The target is a tetratricopeptide repeat family protein from Fusobacterium.

Target sequence: MLRDNNNFLEKKDFFEQGMLALHFDRPLEAIKYLLLLEEKNSAISFNIALCYLKAQKYETVLFYLEKALAEIRRNRSIEISKDNYPELLAFEEENETYTKPMLYLTPLQFPDLAREQILRLMVDILFILEKKEDMYKIINSLKNKNYKNVKDKIKRS

Starting binder sequence: VKERYEKFKEKVFGFSPKFTEEEEKKLKKLFNIQAKALENSEGIDPEVGEALFEFSKHRVFSEAVDFLGKRNGKDAEKFFEIFE

Here is the predicted structure of the unmutated complex.
Amino acid sequence: MLRDNNNFLEKKDFFEQGMLALHFDRPLEAIKYLLLLEEKNSAISFNIALCYLKAQKYETVLFYLEKALAEIRRNRSIEISKDNYPELLAFEEENETYTKPMLYLTPLQFPDLAREQILRLMVDILFILEKKEDMYKIINSLKNKNYKNVKDKIKRS
Amino acid sequence: VKERYEKFKEKVFGFSPKFTEEEEKKLKKLFNIQAKALENSEGIDPEVGEALFEFSKHRVFSEAVDFLGKRNGKDAEKFFEIFE
């Protein structure tokens, strides 16, 4: 048993505690756990953005979403696509799952899925801020054009 | 599918919360989508498989928490006790 195993488990616990706090609508508790994590992982930055979203600090949300986007590492992981997981993607397209906490492994194993989740939320925030030109730039960069929240924003703009 | 779904709820929550018929229908549908995804993942990289399994569990967990959060009661209190 290595001493580093205990330290690694503590960091994983902080991430999981932050996610649970977000699920239970406790953003001040969640951000306290998430800020203890020094690792560069898009899920950490995205979940911090969710904390500020609950406080309606939309410009700060954008800052952390841009940080999460910049932290995406493209690697050799298998993508979740309609070619291999069509029902899972269809559910994501029609539902508000992009507003839920991002899992630690998602940006590491499914970077395109993580990127698309970040961009979907950016569309919502830019719409709220009435920054429609920037919103359409994000919409144009999405690989999947069928997300319900995106189509709704196009219709309303 | 119903028998496996009930075992899944106890594994994820540590008990079997009561949901409305409409809520159960949505949770069962989501469970089935994820079970198919996991079956299609046989033989992939174990780290990718773990990530997909955790992703699948989180989606069901997240929907269930939303349903419980819209209702006060003993199931919500028990859920908080287990995960705090």

Every structure and outcome described here is a computed prediction, and none has been measured in a laboratory.

The first mutant carries F55L, in the binder's third helix, where the phenylalanine rests against L88 and L113 of the target. The change may leave the binder about as potent at binding the target as the parent sequence, which here is the starting design. The leucine still reaches L113 but not L88, and binder V48 loses touch with target F110. A smaller hydrophobic side chain apparently does enough of the ring's work in this setting. With no predicted gain, F55 stays.

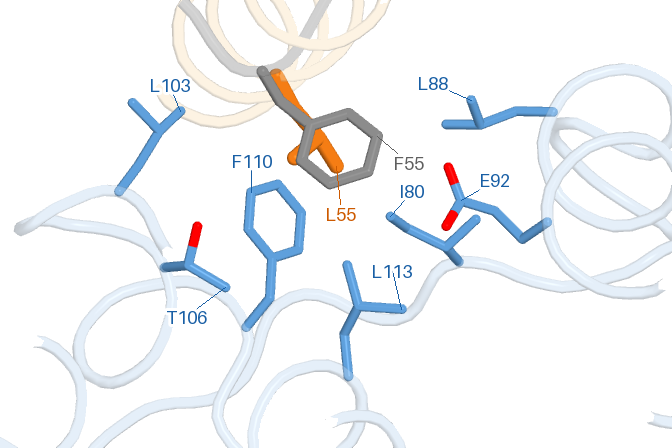
F55L is shown among target residues including L88, L103, F110 and L113, with the old side chain in gray, the new one in orange and the target's residues in blue. Here and below, any dashes link polar atoms that lie close in one sampled model; the text follows the consensus of the predictions, so the two can differ.

Further along the same helix, D66I replaces an aspartate that forms a salt bridge with target K100. Compared with the parent sequence, this change is predicted to produce much looser binding. The mutant cannot be placed on the target with any confidence, so its contacts are unknown. Isoleucine has no charge to offer the lysine, and the loss of that pairing is the likely cause. The aspartate is retained.

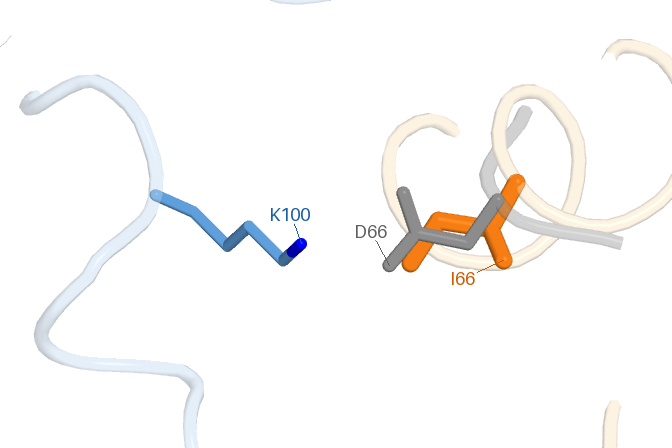
The D66I change is shown beside target K100.

G69M puts a long, flexible side chain on the third helix, at a glycine that makes no lasting contact with the target. The modelled interaction benefits. The methionine lies against target F24, and contacts appear elsewhere too: binder E77 forms a salt bridge with target R26, and binder F80 meets target L20. Methionine adapts well to an aromatic face and probably covers surface that glycine left bare. It also favors a helix more than glycine does, which may help. This mutant becomes the parent sequence.

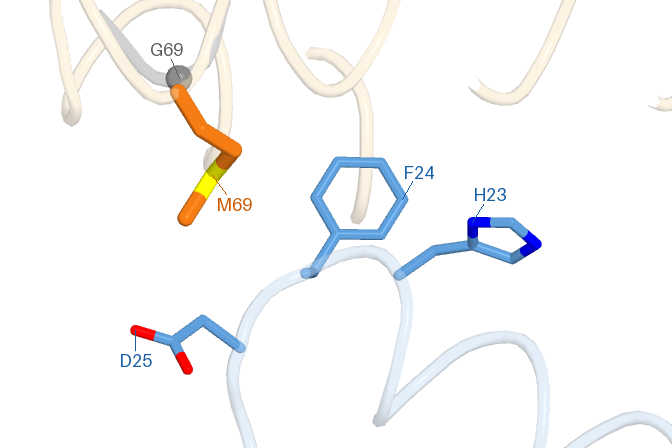
The G69M change is shown with target H23, F24 and D25.

D66L substitutes leucine for the aspartate that pairs with target K100. If the binder is given this change, it will likely bind the target far worse than the parent sequence does. Again no reliable arrangement of the two proteins emerges. Leucine suits a helix better than the β-branched isoleucine, yet both fare badly, which points to the missing carboxylate more than to the shape of its replacement. D66 stays.

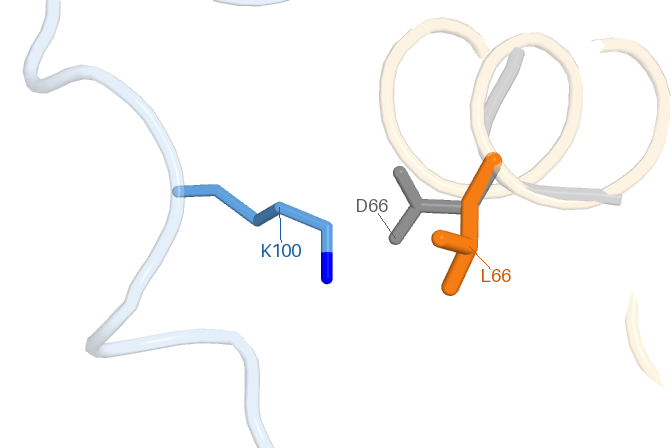
The D66L change is shown beside target K100.

In the binder's second helix, K26R exchanges one positive residue for another. The lysine lies along target F91 and, in the current parent sequence, donates a hydrogen bond to target N95. For this mutant, the predicted affinity improves. Arginine keeps the same partners, so the contacts alone do not explain the gain. Its flat guanidinium group may sit better against an aromatic ring, or offer a better hydrogen-bonding geometry. K26R joins G69M in the parent sequence.

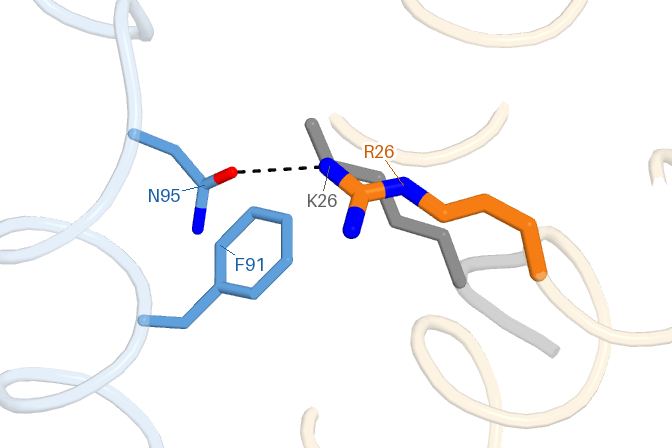
The K26R change is shown with target F91 and N95.

F55L is now made in this updated background, where the phenylalanine still touches target L88 and L113. The change may render the binder less potent at binding the target than the parent sequence. This time the leucine contacts neither residue and lies against target L103. It seems too small to span the space that the ring fills, and a change that looked neutral in one background need not be neutral in another. The phenylalanine is kept.

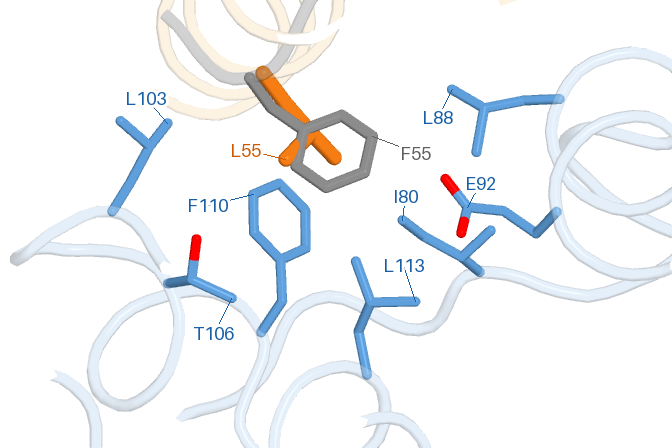
The F55L change is shown among target residues including L88, L103 and L113.

R59S shortens a third-helix arginine that forms a salt bridge with target E92 and leans on target T97. Relative to the parent sequence, it produces much looser binding in the prediction. The serine finds no stable partner. Nearby contacts shift, with binder F55 picking up target L103 and binder F61 picking up target F24, while binder V65 loses target H23. Serine has neither the reach nor the charge to engage E92, and the added hydrophobic contacts apparently cannot compensate. R59 remains.

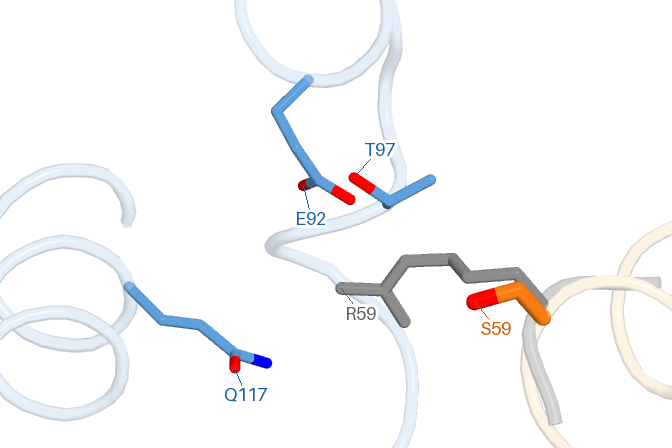
The R59S change is shown with target E92, T97 and Q117.

M69R places a charge where the binder's methionine covers target F24. The computed interaction suffers in comparison with the parent sequence. The arginine leaves F24 for the neighboring D25, lying against it and forming a salt bridge. Elsewhere, binder I44 meets target I78, binder F55 meets target E92, and binder E84 pairs with target R26, while binder V65 loses target H23. The added contacts bring no net benefit, perhaps because a salt bridge near solvent is worth less than nonpolar cover for an aromatic ring. The methionine is retained.

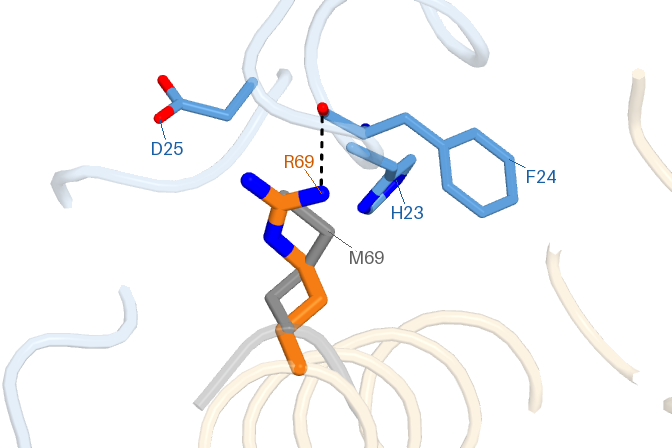
The M69R change is shown with target H23, F24 and D25.

F55I introduces a β-branched side chain in place of the ring that touches target L88 and L113. Given this change, the binder will likely bind the target far worse than the parent sequence does. The isoleucine contacts target L103 and F110 instead of the original pair, and binder V65 again parts from target H23. Isoleucine is the same size as leucine but costs more, which suggests that shape matters here as well as volume. Branching close to the backbone may restrict its fit and strain the helix. F55 stays.

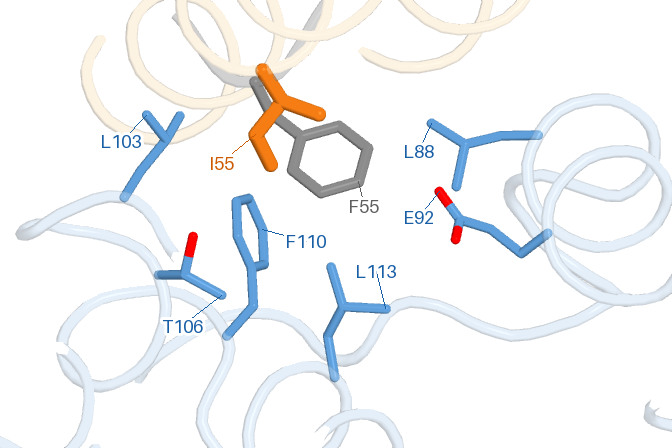
The F55I change is shown among target residues including L88, L103, F110 and L113.

E50Q removes the charge from a third-helix glutamate that has no persistent contact with the target. For this mutant, the predicted affinity declines from that of the parent sequence. The glutamine makes no persistent contact either, and the only difference noted is a new salt bridge between binder E84 and target R26. The contacts do not account for the decline, though the glutamate might act through longer-range electrostatics or by stabilizing its own helix. The change is dropped.

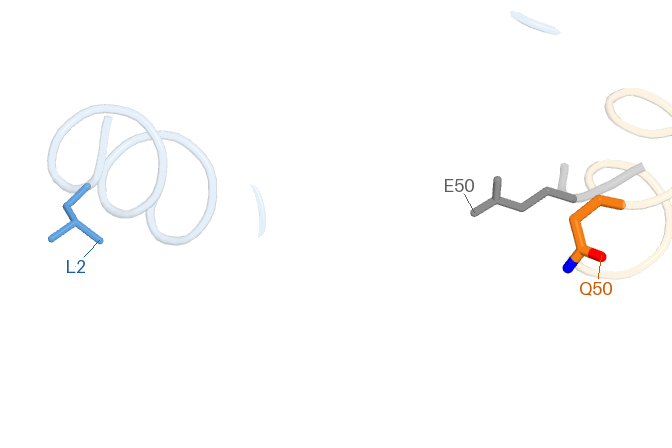
The E50Q change is shown with target L2.

F61L trims another phenylalanine of the third helix, one that sits against target L20 and H23 in the parent sequence. It may render the binder much less potent at binding the target. The leucine holds no steady contact with either residue, or with any other part of the target. The longer, flat ring is probably needed to bridge the gap, and being hydrophobic is not sufficient. F61 is kept.

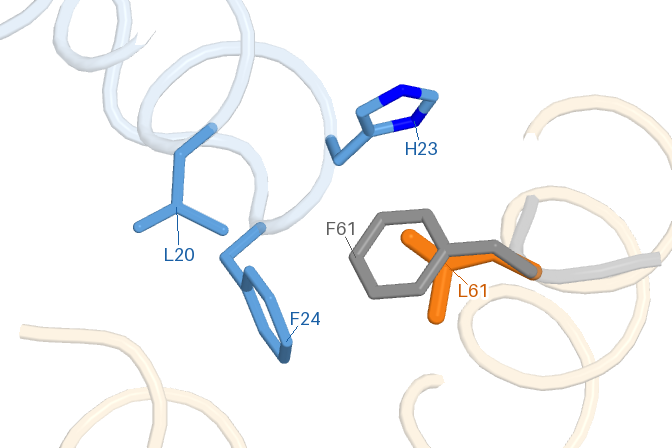
The F61L change is shown with target L20, H23 and F24.

M69V offers a shorter nonpolar side chain in place of the methionine on target F24. Compared with the parent sequence, it is expected to produce looser binding. The valine still touches F24, so the loss is not explained by a change of partner. It probably covers less of the ring and is less comfortable in a helix. Taken with glycine and arginine, this suggests that the position favors a side chain that is both long and nonpolar. M69 remains.

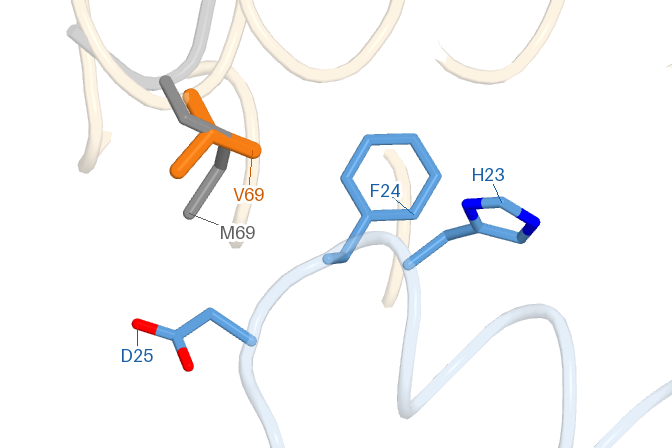
The M69V change is shown with target H23, F24 and D25.

In the second helix, S41D replaces a serine that forms a hydrogen bond with target Y85. The modelled interaction suffers severely relative to the parent sequence, and no trustworthy complex is obtained. Aspartate can accept a hydrogen bond from tyrosine, but it is larger than serine and costly to strip of water. Crowding or partial burial of its charge is therefore a plausible cause, although there are no contacts to confirm it. The serine stays.

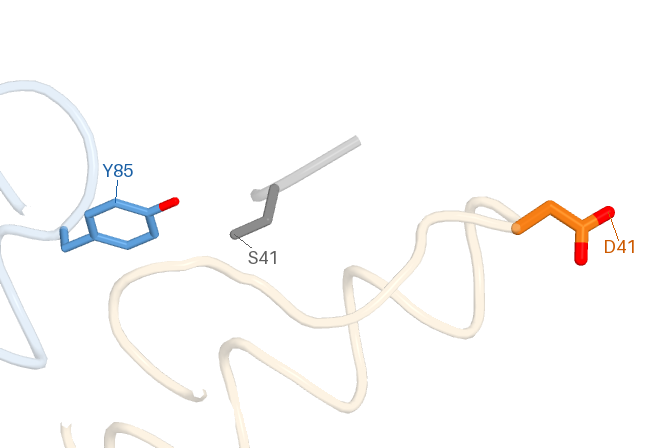
The S41D change is shown beside target Y85, with the mutant laid onto the pose of the parent sequence.

L30N, also in the second helix, puts a polar amide in place of a leucine that rests on target F91. If the binder is given this change, it will likely bind the target better than the parent sequence does. The asparagine remains against F91, while binder R26 loses its hydrogen bond to target N95. These contacts offer no clear reason for the gain. One possibility is that the site is partly exposed, so that a small amide can lie on the ring while staying hydrated. L30N is carried into the parent sequence.

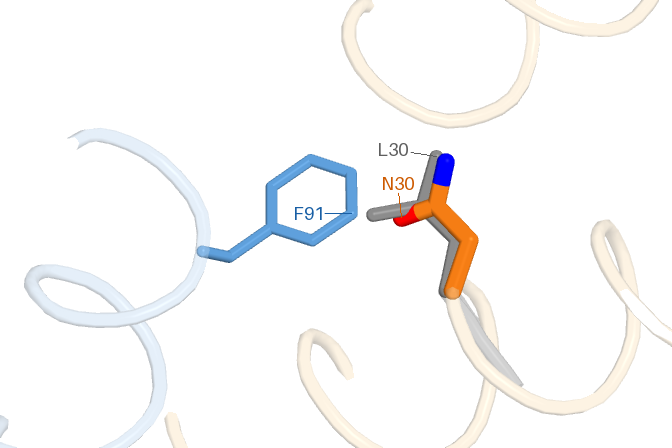
The L30N change is shown beside target F91.

F55L is made in the background that now includes N30, with the phenylalanine again touching target L88 and L113. For this mutant, the predicted affinity declines relative to the parent sequence. The leucine gives up both partners for target L103, as it did before L30N was added. Leucine is thus neutral when it keeps L113 and unfavorable when it loses it, consistent with the ring being the more dependable way to fill this site. F55 is retained.

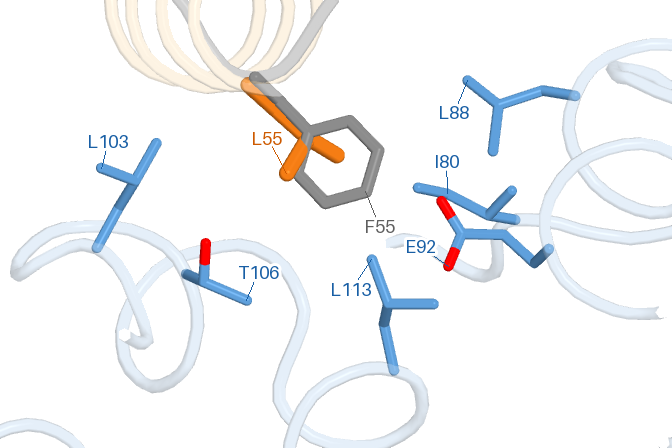
The F55L change is shown among target residues including L88, L103 and L113.

The best design overall combines K26R, L30N and G69M. It is predicted to bind far better than the starting design, and its interface is modelled with confidence.

Final binder sequence: VKERYEKFKEKVFGFSPKFTEEEEKRLKKNFNIQAKALENSEGIDPEVGEALFEFSKHRVFSEAVDFLMKRNGKDAEKFFEIFE

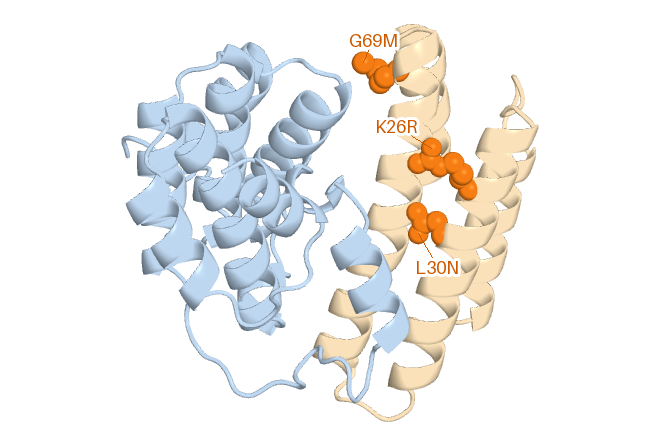
The whole final complex is shown with the target in pale blue, the binder in pale orange and the side chains that differ from the start as orange spheres.

For this target, the predictions favor a binder whose third helix carries much of the interface, combining aromatic rings with well-placed charges. They favor phenylalanine at binder position 55, against target L88 and L113, and at position 61, against target H23. They also favor R59 opposite target E92 and D66 opposite target K100. At position 69, a long nonpolar side chain such as methionine does best, joining binder V65, A76 and F80 around target F24. On the second helix, they prefer arginine to lysine at 26 and asparagine to leucine at 30, both near target F91, although only N30 holds a steady contact in the final model. Binder V48, A51 and L52 against target F110, and H58 hydrogen-bonded to target H23, also contribute contacts, but their preferences are untested.

The predictions weigh most heavily against a hydrophobic residue at 66, serine at 59, isoleucine at 55, leucine at 61 and aspartate at 41, where the small, neutral serine is preferred. They also disfavor leucine at 55 in the improved backgrounds, valine or arginine at 69, and replacing E50 with glutamine, even though that glutamate has no steady partner on the target.